# Side-chain requirements of a nanobody designed against a methionine sulfoxide reductase

An exposed β-sheet poses a mixed chemical problem: aromatic and aliphatic side chains lie beside polar and charged ones, and a binder must cover the former without depriving the latter of hydrogen-bond partners. Such a surface, with its adjoining loops, formed the site studied here on a peptide methionine sulfoxide reductase from Alphaproteobacteria.

Target sequence: MSVKSPTAFEEALAQLNDGHQEGDFNGRRWGATVHRSKDGRRVWLLAEQLGGREIVSFNLYRTNDSGSVLMPCEMSSEKVVEFVLHFRPDA

Starting nanobody (VHH) sequence: QLQLVESGGGLVQAGGSLRLSCTASGSVDRSGWFRQGPGKEREFVAVIFNDDGAKYYVDSVKGRFTISRDNAKNTLYLQMNSLKSEDTAVYYCAAEQPGYSRSKQYWGKGTRVTVSS

This is the structural model for those sequences.
Amino acid sequence: MSVKSPTAFEEALAQLNDGHQEGDFNGRRWGATVHRSKDGRRVWLLAEQLGGREIVSFNLYRTNDSGSVLMPCEMSSEKVVEFVLHFRPDA
Amino acid sequence: QLQLVESGGGLVQAGGSLRLSCTASGSVDRSGWFRQGPGKEREFVAVIFNDDGAKYYVDSVKGRFTISRDNAKNTLYLQMNSLKSEDTAVYYCAAEQPGYSRSKQYWGKGTRVTVSS
Repeated sequence: MSVKSPTAFEEALAQLNDGHQEGDFNGRRWGATVHRSKDGRRVWLLAEQLGGREIVSFNLYRTNDSGSVLMPCEMSSEKVVEFVLHFRPDA
Repeated sequence: QLQLVESGGGLVQAGGSLRLSCTASGSVDRSGWFRQGPGKEREFVAVIFNDDGAKYYVDSVKGRFTISRDNAKNTLYLQMNSLKSEDTAVYYCAAEQPGYSRSKQYWGKGTRVTVSS
């Protein structure tokens, strides 16, 4: 499912550094890996619940018209947005 | 559908080395390794991205494990050096197949690594 990304989602995503990070989401420990392509047109995220079975995965493609297309991997766009907005990586 | 087949697992002494392989039946966008130790849940180990070769590791394996790819063979490798008993686990290959309309995560069946003292 594709979603034009809202400003809050983009701002929250921009705060996540490339690489693998651990942190908290909804009271649970999670690991998250973020990668941005060199041309700036793609952001990829894969996150896993530590000690659990849940994952969050998506691609975000930036378009030439200043928009973005969110492409979840086998999950709802709402789940992806909730994770990005509320995941708190360790300092 | 994409098939992922791991190989290279086995029994190895602590301090030793082992190389895991994962062959994909088609091209992938990113691929990596997860592991599940005895009595533990699955955890991230390493990932490599096909577009620029960027690599990321969980802290516990940095400096000891190296992920790499051979794109001509659609094969992902994990070189594991200085193995510790804590590395004992079933190692799973995971990959995402490219596409604008849908991305899909695929998993292999796993290969077992046992590190003895």

Residues were numbered sequentially along each chain, without an antibody scheme. All structures and effects on binding were computed rather than measured.

In the starting model, binder F49 rested against target H35 and W44, while binder D51, D52 and Y56 hydrogen-bonded to that histidine. Binder R30 lay across target W44 and L46, binder D29 formed a salt bridge with target R42, and binder S103 and K104 met target C73 and E74. Each variant was built on, and compared with, the best design so far, termed the template.

## 1. R30Y/K55A/E96M

R30Y/K55A/E96M produced a large predicted gain and became the template. Binder Y30 kept the arginine's contact with target L46 and hydrogen bond to S57, but left W44. Binder M96 exchanged the glutamate's hydrogen bond to target W44 for packing against N59 and C73, and binder D29 bonded to the tryptophan instead. Binder position 55 made no lasting contact in either form. Removing charges from a partly nonpolar surface may have helped, although no change was isolated.

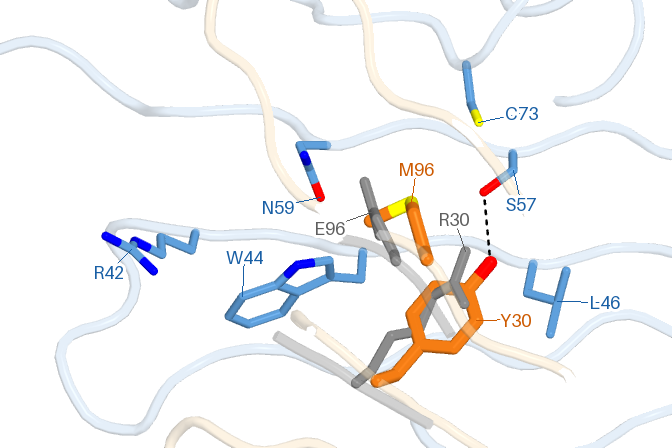
Binder changes E96M and R30Y near target W44, L46, S57, N59 and C73, with old side chains gray, new ones orange and target residues blue. Throughout, dashed lines are the polar contacts of just the one model drawn; the text counts only contacts that most of the models share.

## 2. Y30H/A54G/R102K

Y30H/A54G/R102K was predicted to diminish binding sharply. Binder H30 lost the hydrogen bond to target S57 and only grazed L46. Binder G54 remained marginal to target H35, and binder K102 lost the arginine's faint contact with target P72 and E74. Histidine may have been too short to replace tyrosine, though the other changes could have contributed.

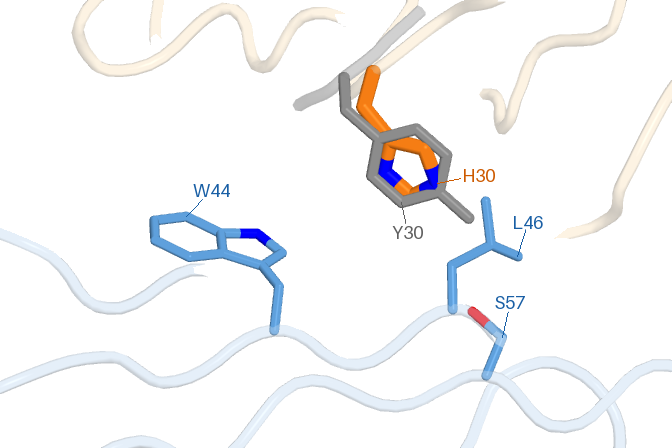
Binder change Y30H beside target W44, L46 and S57.

## 3. D29F/Y100W/S101F

D29F/Y100W/S101F was predicted to be severely damaging. In the template, binder D29 hydrogen-bonded to target W44, while binder Y100 and S101 brushed target M71. The variant could not be placed reliably on the target, so its contacts offered no explanation.

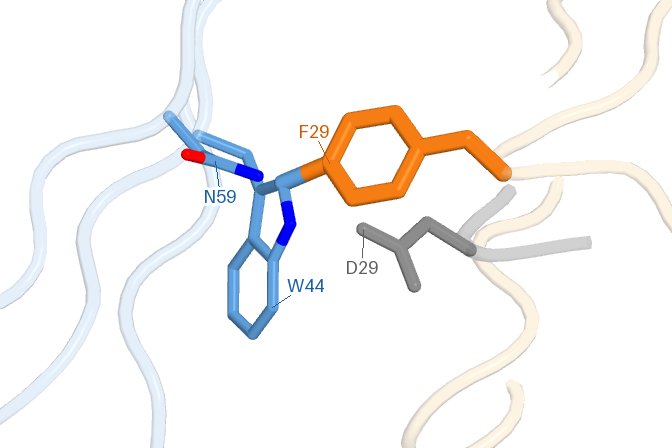
Binder change D29F with target W44 and N59.

## 4. R102Y

Predicted binding was reduced by R102Y. The binder's arginine had lightly touched target P72 and E74, and the tyrosine made equally tenuous contact with M71 and P72. These contacts explained little, although a longer-range attraction to the target's glutamate may have been lost.

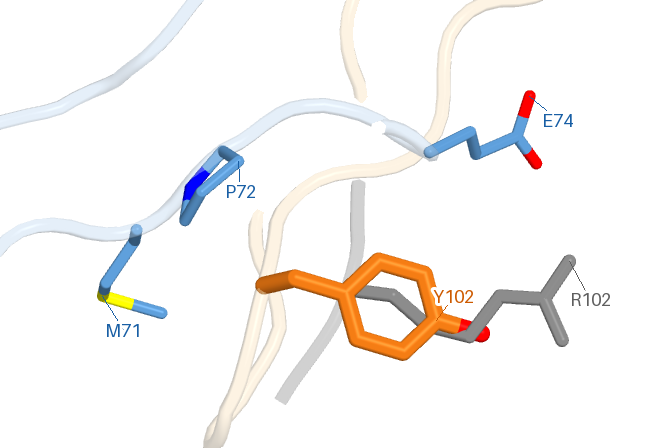
Binder change R102Y near target M71, P72 and E74.

## 5. F49L/D52E/R102D

A large predicted loss followed F49L/D52E/R102D. Binder L49 retained target H35 and W44 but no longer reached T33. Binder E52 kept the hydrogen bond to target H35 and added one to the K38 backbone, while binder D102 had no stable partner. Binder D29 also separated from target W44. Poorer coverage of the sheet may have outweighed the added bond.

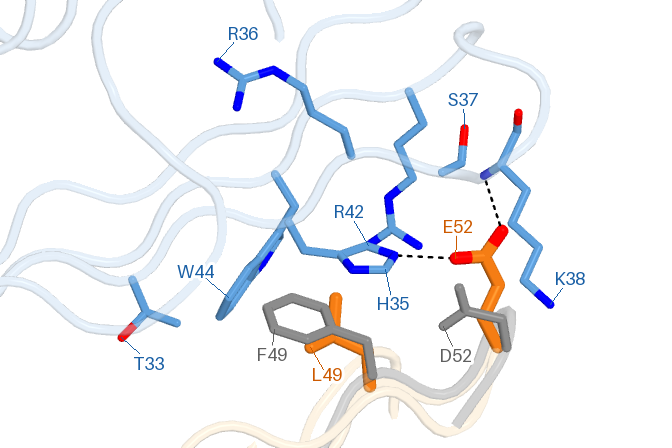
Binder changes F49L and D52E among target T33, H35, S37, K38 and W44.

## 6. D52E/R102S/S103R/K104N

D52E/R102S/S103R/K104N was expected to reduce affinity greatly. This time binder E52 lost the hydrogen bond to target H35. Binder S102 made no persistent contact, R103 gave up the serine's packing against target C73, and binder N104 only skimmed target E74, where the lysine had rested. Weakening at both places probably exceeded the benefit of new contacts elsewhere.

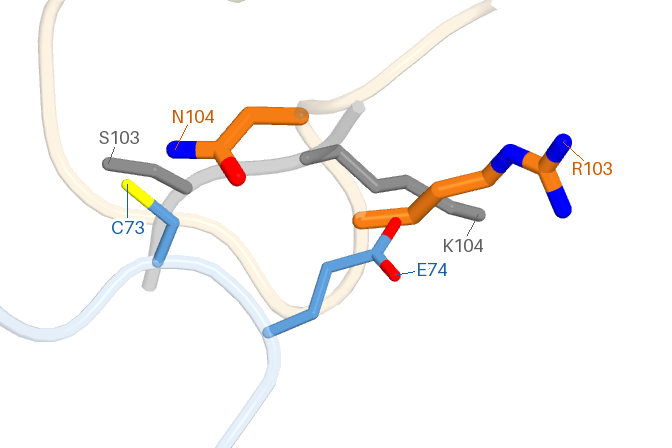
Binder changes S103R and K104N near target C73 and E74, with the old binder superimposed on the new pose.

## 7. Q105M

Q105M was predicted to be advantageous and was carried into the template. The binder's glutamine had hovered near target L46, I55, C73 and E74, whereas methionine settled against L46. A flexible, nonpolar side chain plausibly suited the leucine better than an amide did.

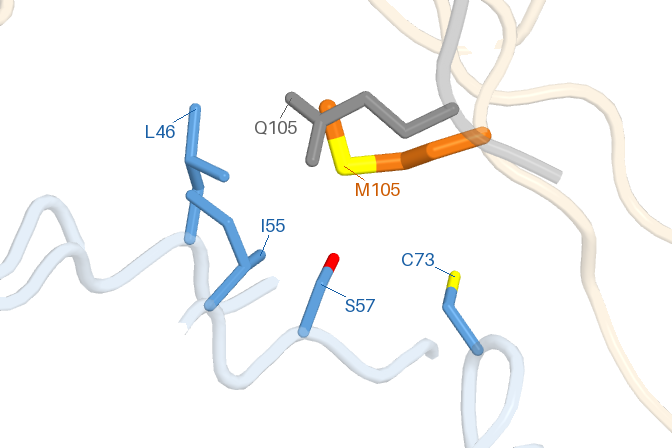
Binder change Q105M beside target L46, I55, S57 and C73.

## 8. D51T

D51T alone caused a large predicted loss. Binder T51 still lay against target W44 but lacked the aspartate's hydrogen bond to target H35, and binder D29 lost its packing against the tryptophan. The carboxylate therefore appeared to supply a polar interaction that the branched threonine could not reproduce.

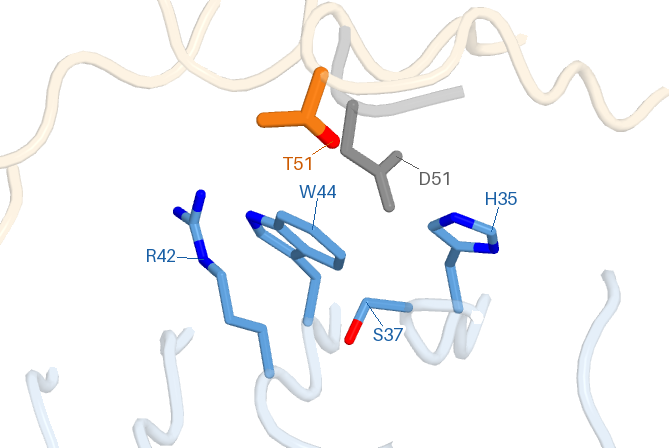
Binder change D51T among target H35, S37, R42 and W44.

## 9. D29E/D51V/A54H/Y100L

Predicted binding was greatly reduced by D29E/D51V/A54H/Y100L. Binder E29 kept a salt bridge with target R42 but lost W44, and binder V51 could not hydrogen-bond to target H35. Binder H54 leaned on that histidine, while binder L100 stayed peripheral to target M71. The result was consistent with the preceding evidence for aspartate at binder position 51.

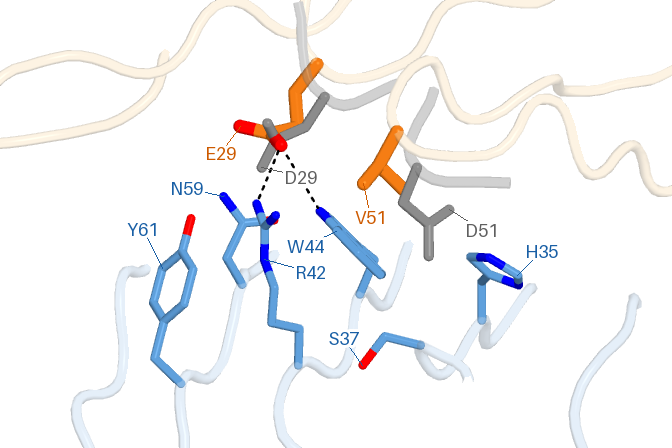
Binder changes D29E and D51V near target H35, R42, W44 and N59.

## 10. P98T/S101G/S103A/K104S

P98T/S101G/S103A/K104S was expected to enhance affinity, and all four changes entered the template. Where proline had scarcely reached target N59, binder T98 hydrogen-bonded to it and contacted target M71. Binder G101 remained peripheral. Binder A103 stayed against target C73 but lost a backbone hydrogen bond with P72, and binder S104 surrendered the salt bridge to target E74.

Elsewhere, binder M96 gained contact with target F58, and the backbone of binder M105 bonded to target E74. The loop as a whole may have fitted better, but the credit could not be divided.

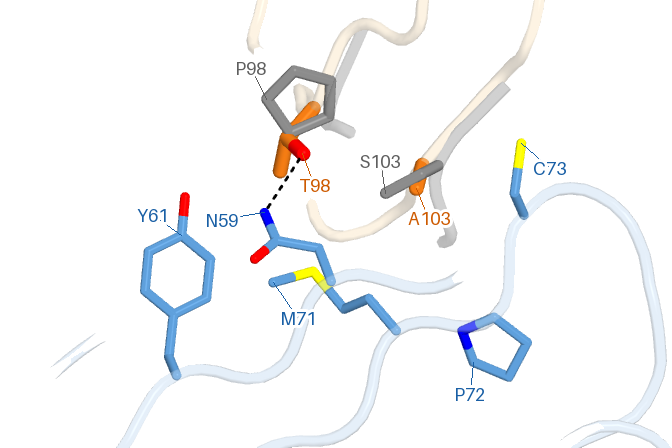
Binder changes S103A and P98T beside target N59, M71, P72 and C73.

## 11. D29N/F49V/D51T

D29N/F49V/D51T was predicted to be strongly damaging. Binder N29 lost the hydrogen bonds to target W44 and N59, and the smaller binder V49 retained only target H35. Binder T51 bonded to target R42 instead of H35, while binder Y30 shifted away from target L46 and S57. Together, the changes seemed to disrupt the arrangement around the target's histidine and tryptophan.

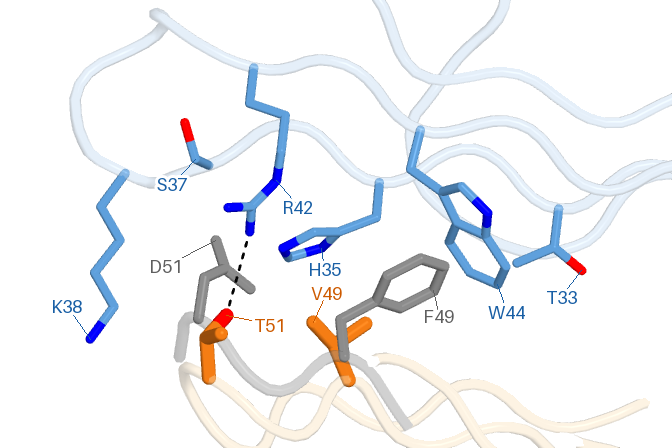
Binder changes F49V and D51T among target T33, H35, R42 and W44.

## 12. Y56Q/G101Q/S104L

Y56Q/G101Q/S104L gave a large predicted loss. Binder Q56 still met target G19 and T33 but lacked the tyrosine's packing and hydrogen bond with H35. Binder Q101 remained marginal to target M71, and binder L104 rested on target E74. Uncovering the histidine was a plausible cause, although binder M96 and T98 also lost contacts.

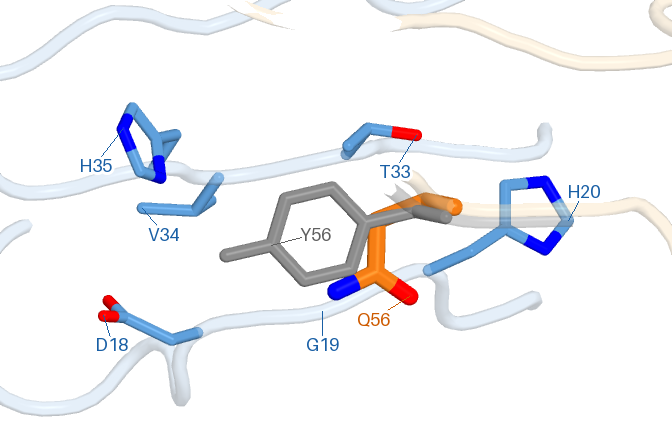
Binder change Y56Q near target G19, T33 and H35.

## 13. M96Q/T98V/M105Q

M96Q/T98V/M105Q was expected to reduce affinity substantially. Binder Q96 replaced packing against target F58, N59 and C73 with hydrogen bonds to S57 and N59. Binder V98, lacking a hydroxyl, lost its bond to target N59, and binder Q105 left target L46. The new polar contacts apparently did not repay these losses.

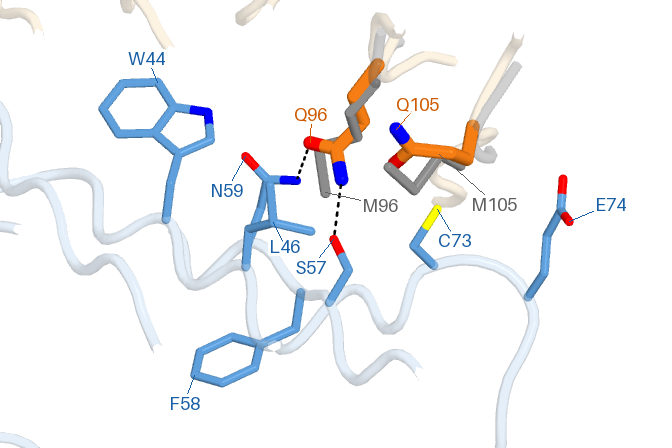
Binder changes M96Q and M105Q with target L46, S57, F58, N59 and C73.

## 14. D29I/M96F/S104R

With D29I/M96F/S104R, predicted binding was much reduced. Binder I29 touched target W44 but lost the aspartate's hydrogen bonds, and binder F96 met target S57 and C73 while leaving F58 and N59. Binder R104 restored a salt bridge to target E74. Because binder T98 also lost its bond to target N59, the disruption around that asparagine may have outweighed the ion pair.

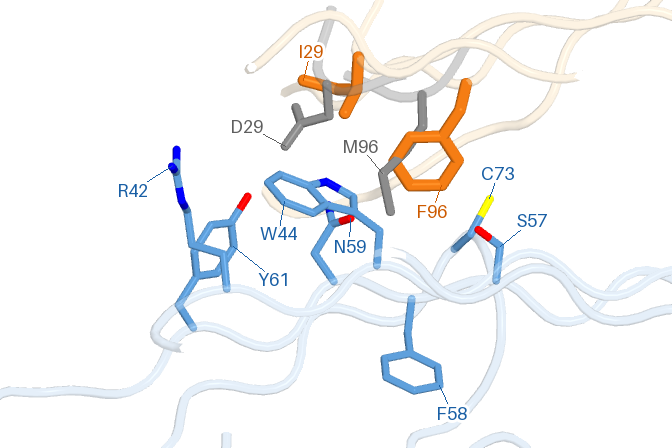
Binder changes M96F and D29I near target W44, S57, F58, N59 and C73.

## 15. Y30I/F49S/T98I

Y30I/F49S/T98I was predicted to diminish binding greatly. Binder I30 met target W44 instead of L46 and S57, and binder S49 hydrogen-bonded to target W44 but left T33 and H35. Binder I98 lay against target N59 and Y61 without a hydrogen bond, and binder D29 lost its bonds too. Removing both aromatic rings probably left the sheet poorly covered.

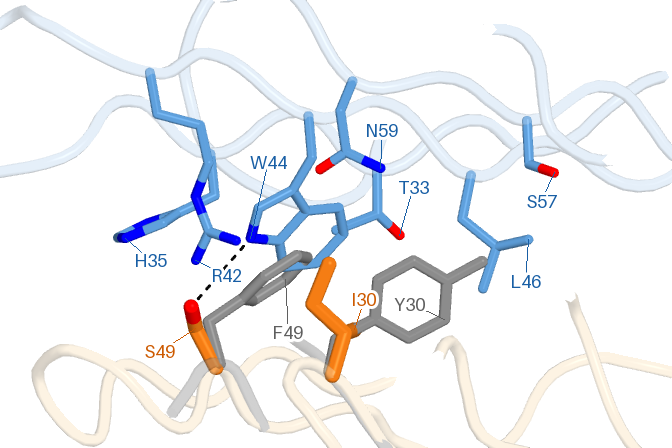
Binder changes F49S and Y30I among target T33, H35, W44, L46 and S57.

## 16. G99V

G99V was predicted to be tolerated, with essentially unchanged binding, and the template kept its glycine. Neither residue at binder position 99 engaged the target consistently, which may explain the tolerance. Contacts of binder M96 with target C73 and binder T98 with target M71 lapsed without evident cost.

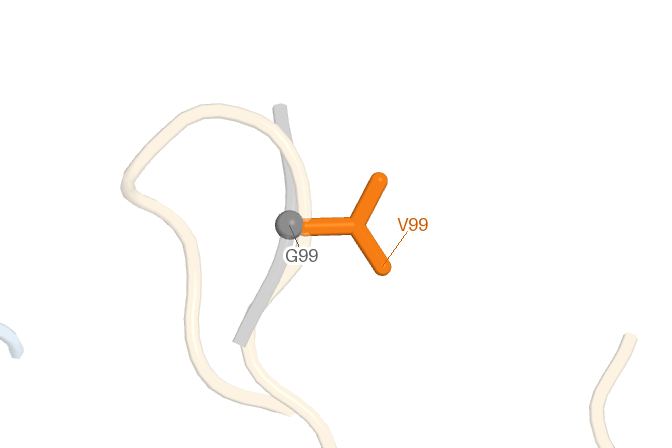
Binder change G99V, with no target residue close enough to be drawn.

## 17. A103W

A large predicted loss accompanied A103W. The binder's alanine had sat against target C73, whereas tryptophan reached N59 and M71 and formed a backbone hydrogen bond with E74. Meanwhile, binder D29, F34 and M96 lost packing against target W44, L46 and F58, respectively. The bulky ring may have gained its contacts by unseating the surrounding interface.

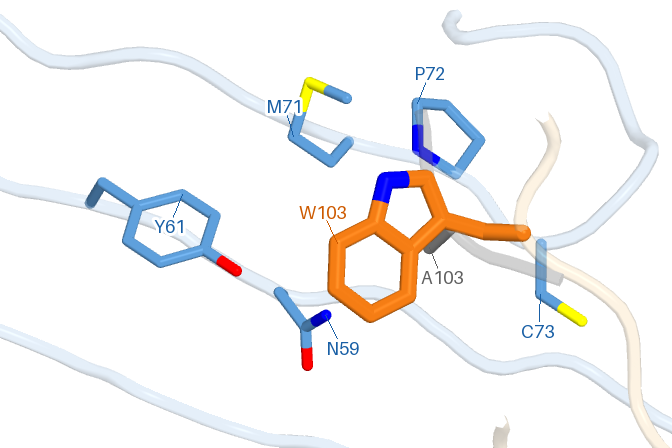
Binder change A103W beside target N59, M71 and C73.

## 18. M105Q

The reversion M105Q was predicted to be highly damaging. Binder Q105 contacted target C73 but lost the methionine's packing against L46 and the backbone hydrogen bond to E74. Together with variant 7, this isolated the position in both directions and supported a preference for nonpolar contact with the target's leucine.

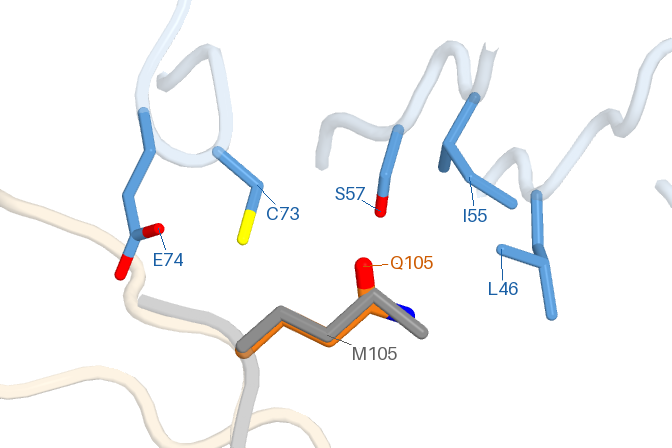
Binder change M105Q near target L46, C73 and E74.

## 19. V47T/D52S/A54T

V47T/D52S/A54T was expected to reduce affinity sharply. Binder T47 loosened the valine's contact with target T33, and binder S52 lost the hydrogen bond to target H35, although binder T54 now rested on that histidine. Added packing seemed a poor substitute for the polar bond, but the changes were not separated.

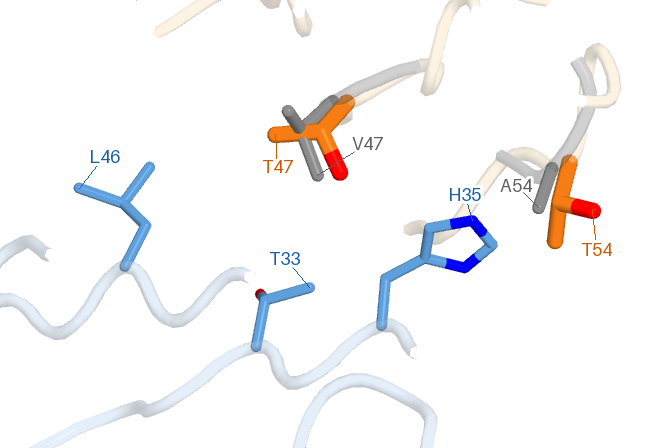
Binder changes V47T and A54T with target T33, H35 and L46.

## The resulting design and the preferences of the site

Variant 10 was the best design overall, with predicted binding greatly improved over the start. It carried R30Y/K55A/E96M/P98T/S101G/S103A/K104S/Q105M, and its interface was modelled with confidence.

Final sequence: QLQLVESGGGLVQAGGSLRLSCTASGSVDYSGWFRQGPGKEREFVAVIFNDDGAAYYVDSVKGRFTISRDNAKNTLYLQMNSLKSEDTAVYYCAAMQTGYGRASMYWGKGTRVTVSS

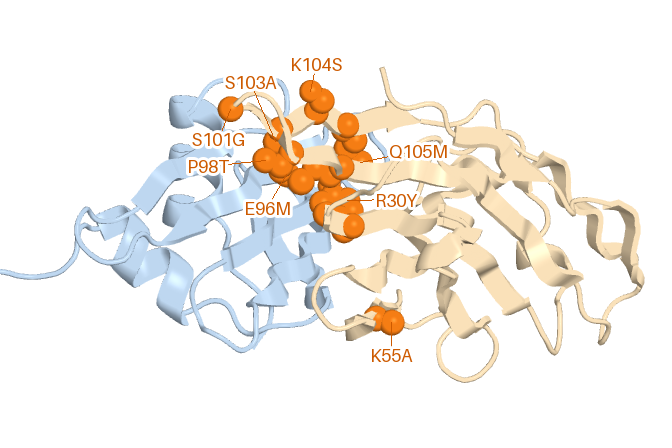
The final complex, with the target pale blue, the binder pale orange and side chains that differ from the start shown as orange spheres.

The predictions favored a binder that surrounded target H35 and W44 with aromatic rings and hydrogen-bond partners, supplied by binder F49 and Y56 and the aspartates D29, D51 and D52. Of these, only D51 was tested alone. Across target L46, F58 and C73, they favored flexible nonpolar side chains, most clearly binder M105 and, from combined changes, M96. Hydroxyl groups on binder Y30 and T98 appeared to suit target S57 and N59, respectively.

The predictions also favored keeping binder position 103 small and retaining arginine at 102, whereas position 99 accepted valine and the salt bridge from 104 appeared dispensable. They argued against tryptophan at binder position 103, glutamine in place of the methionines, smaller replacements for the interface aromatics, and trading hydrogen bonds to target H35 or N59 for nonpolar contact alone.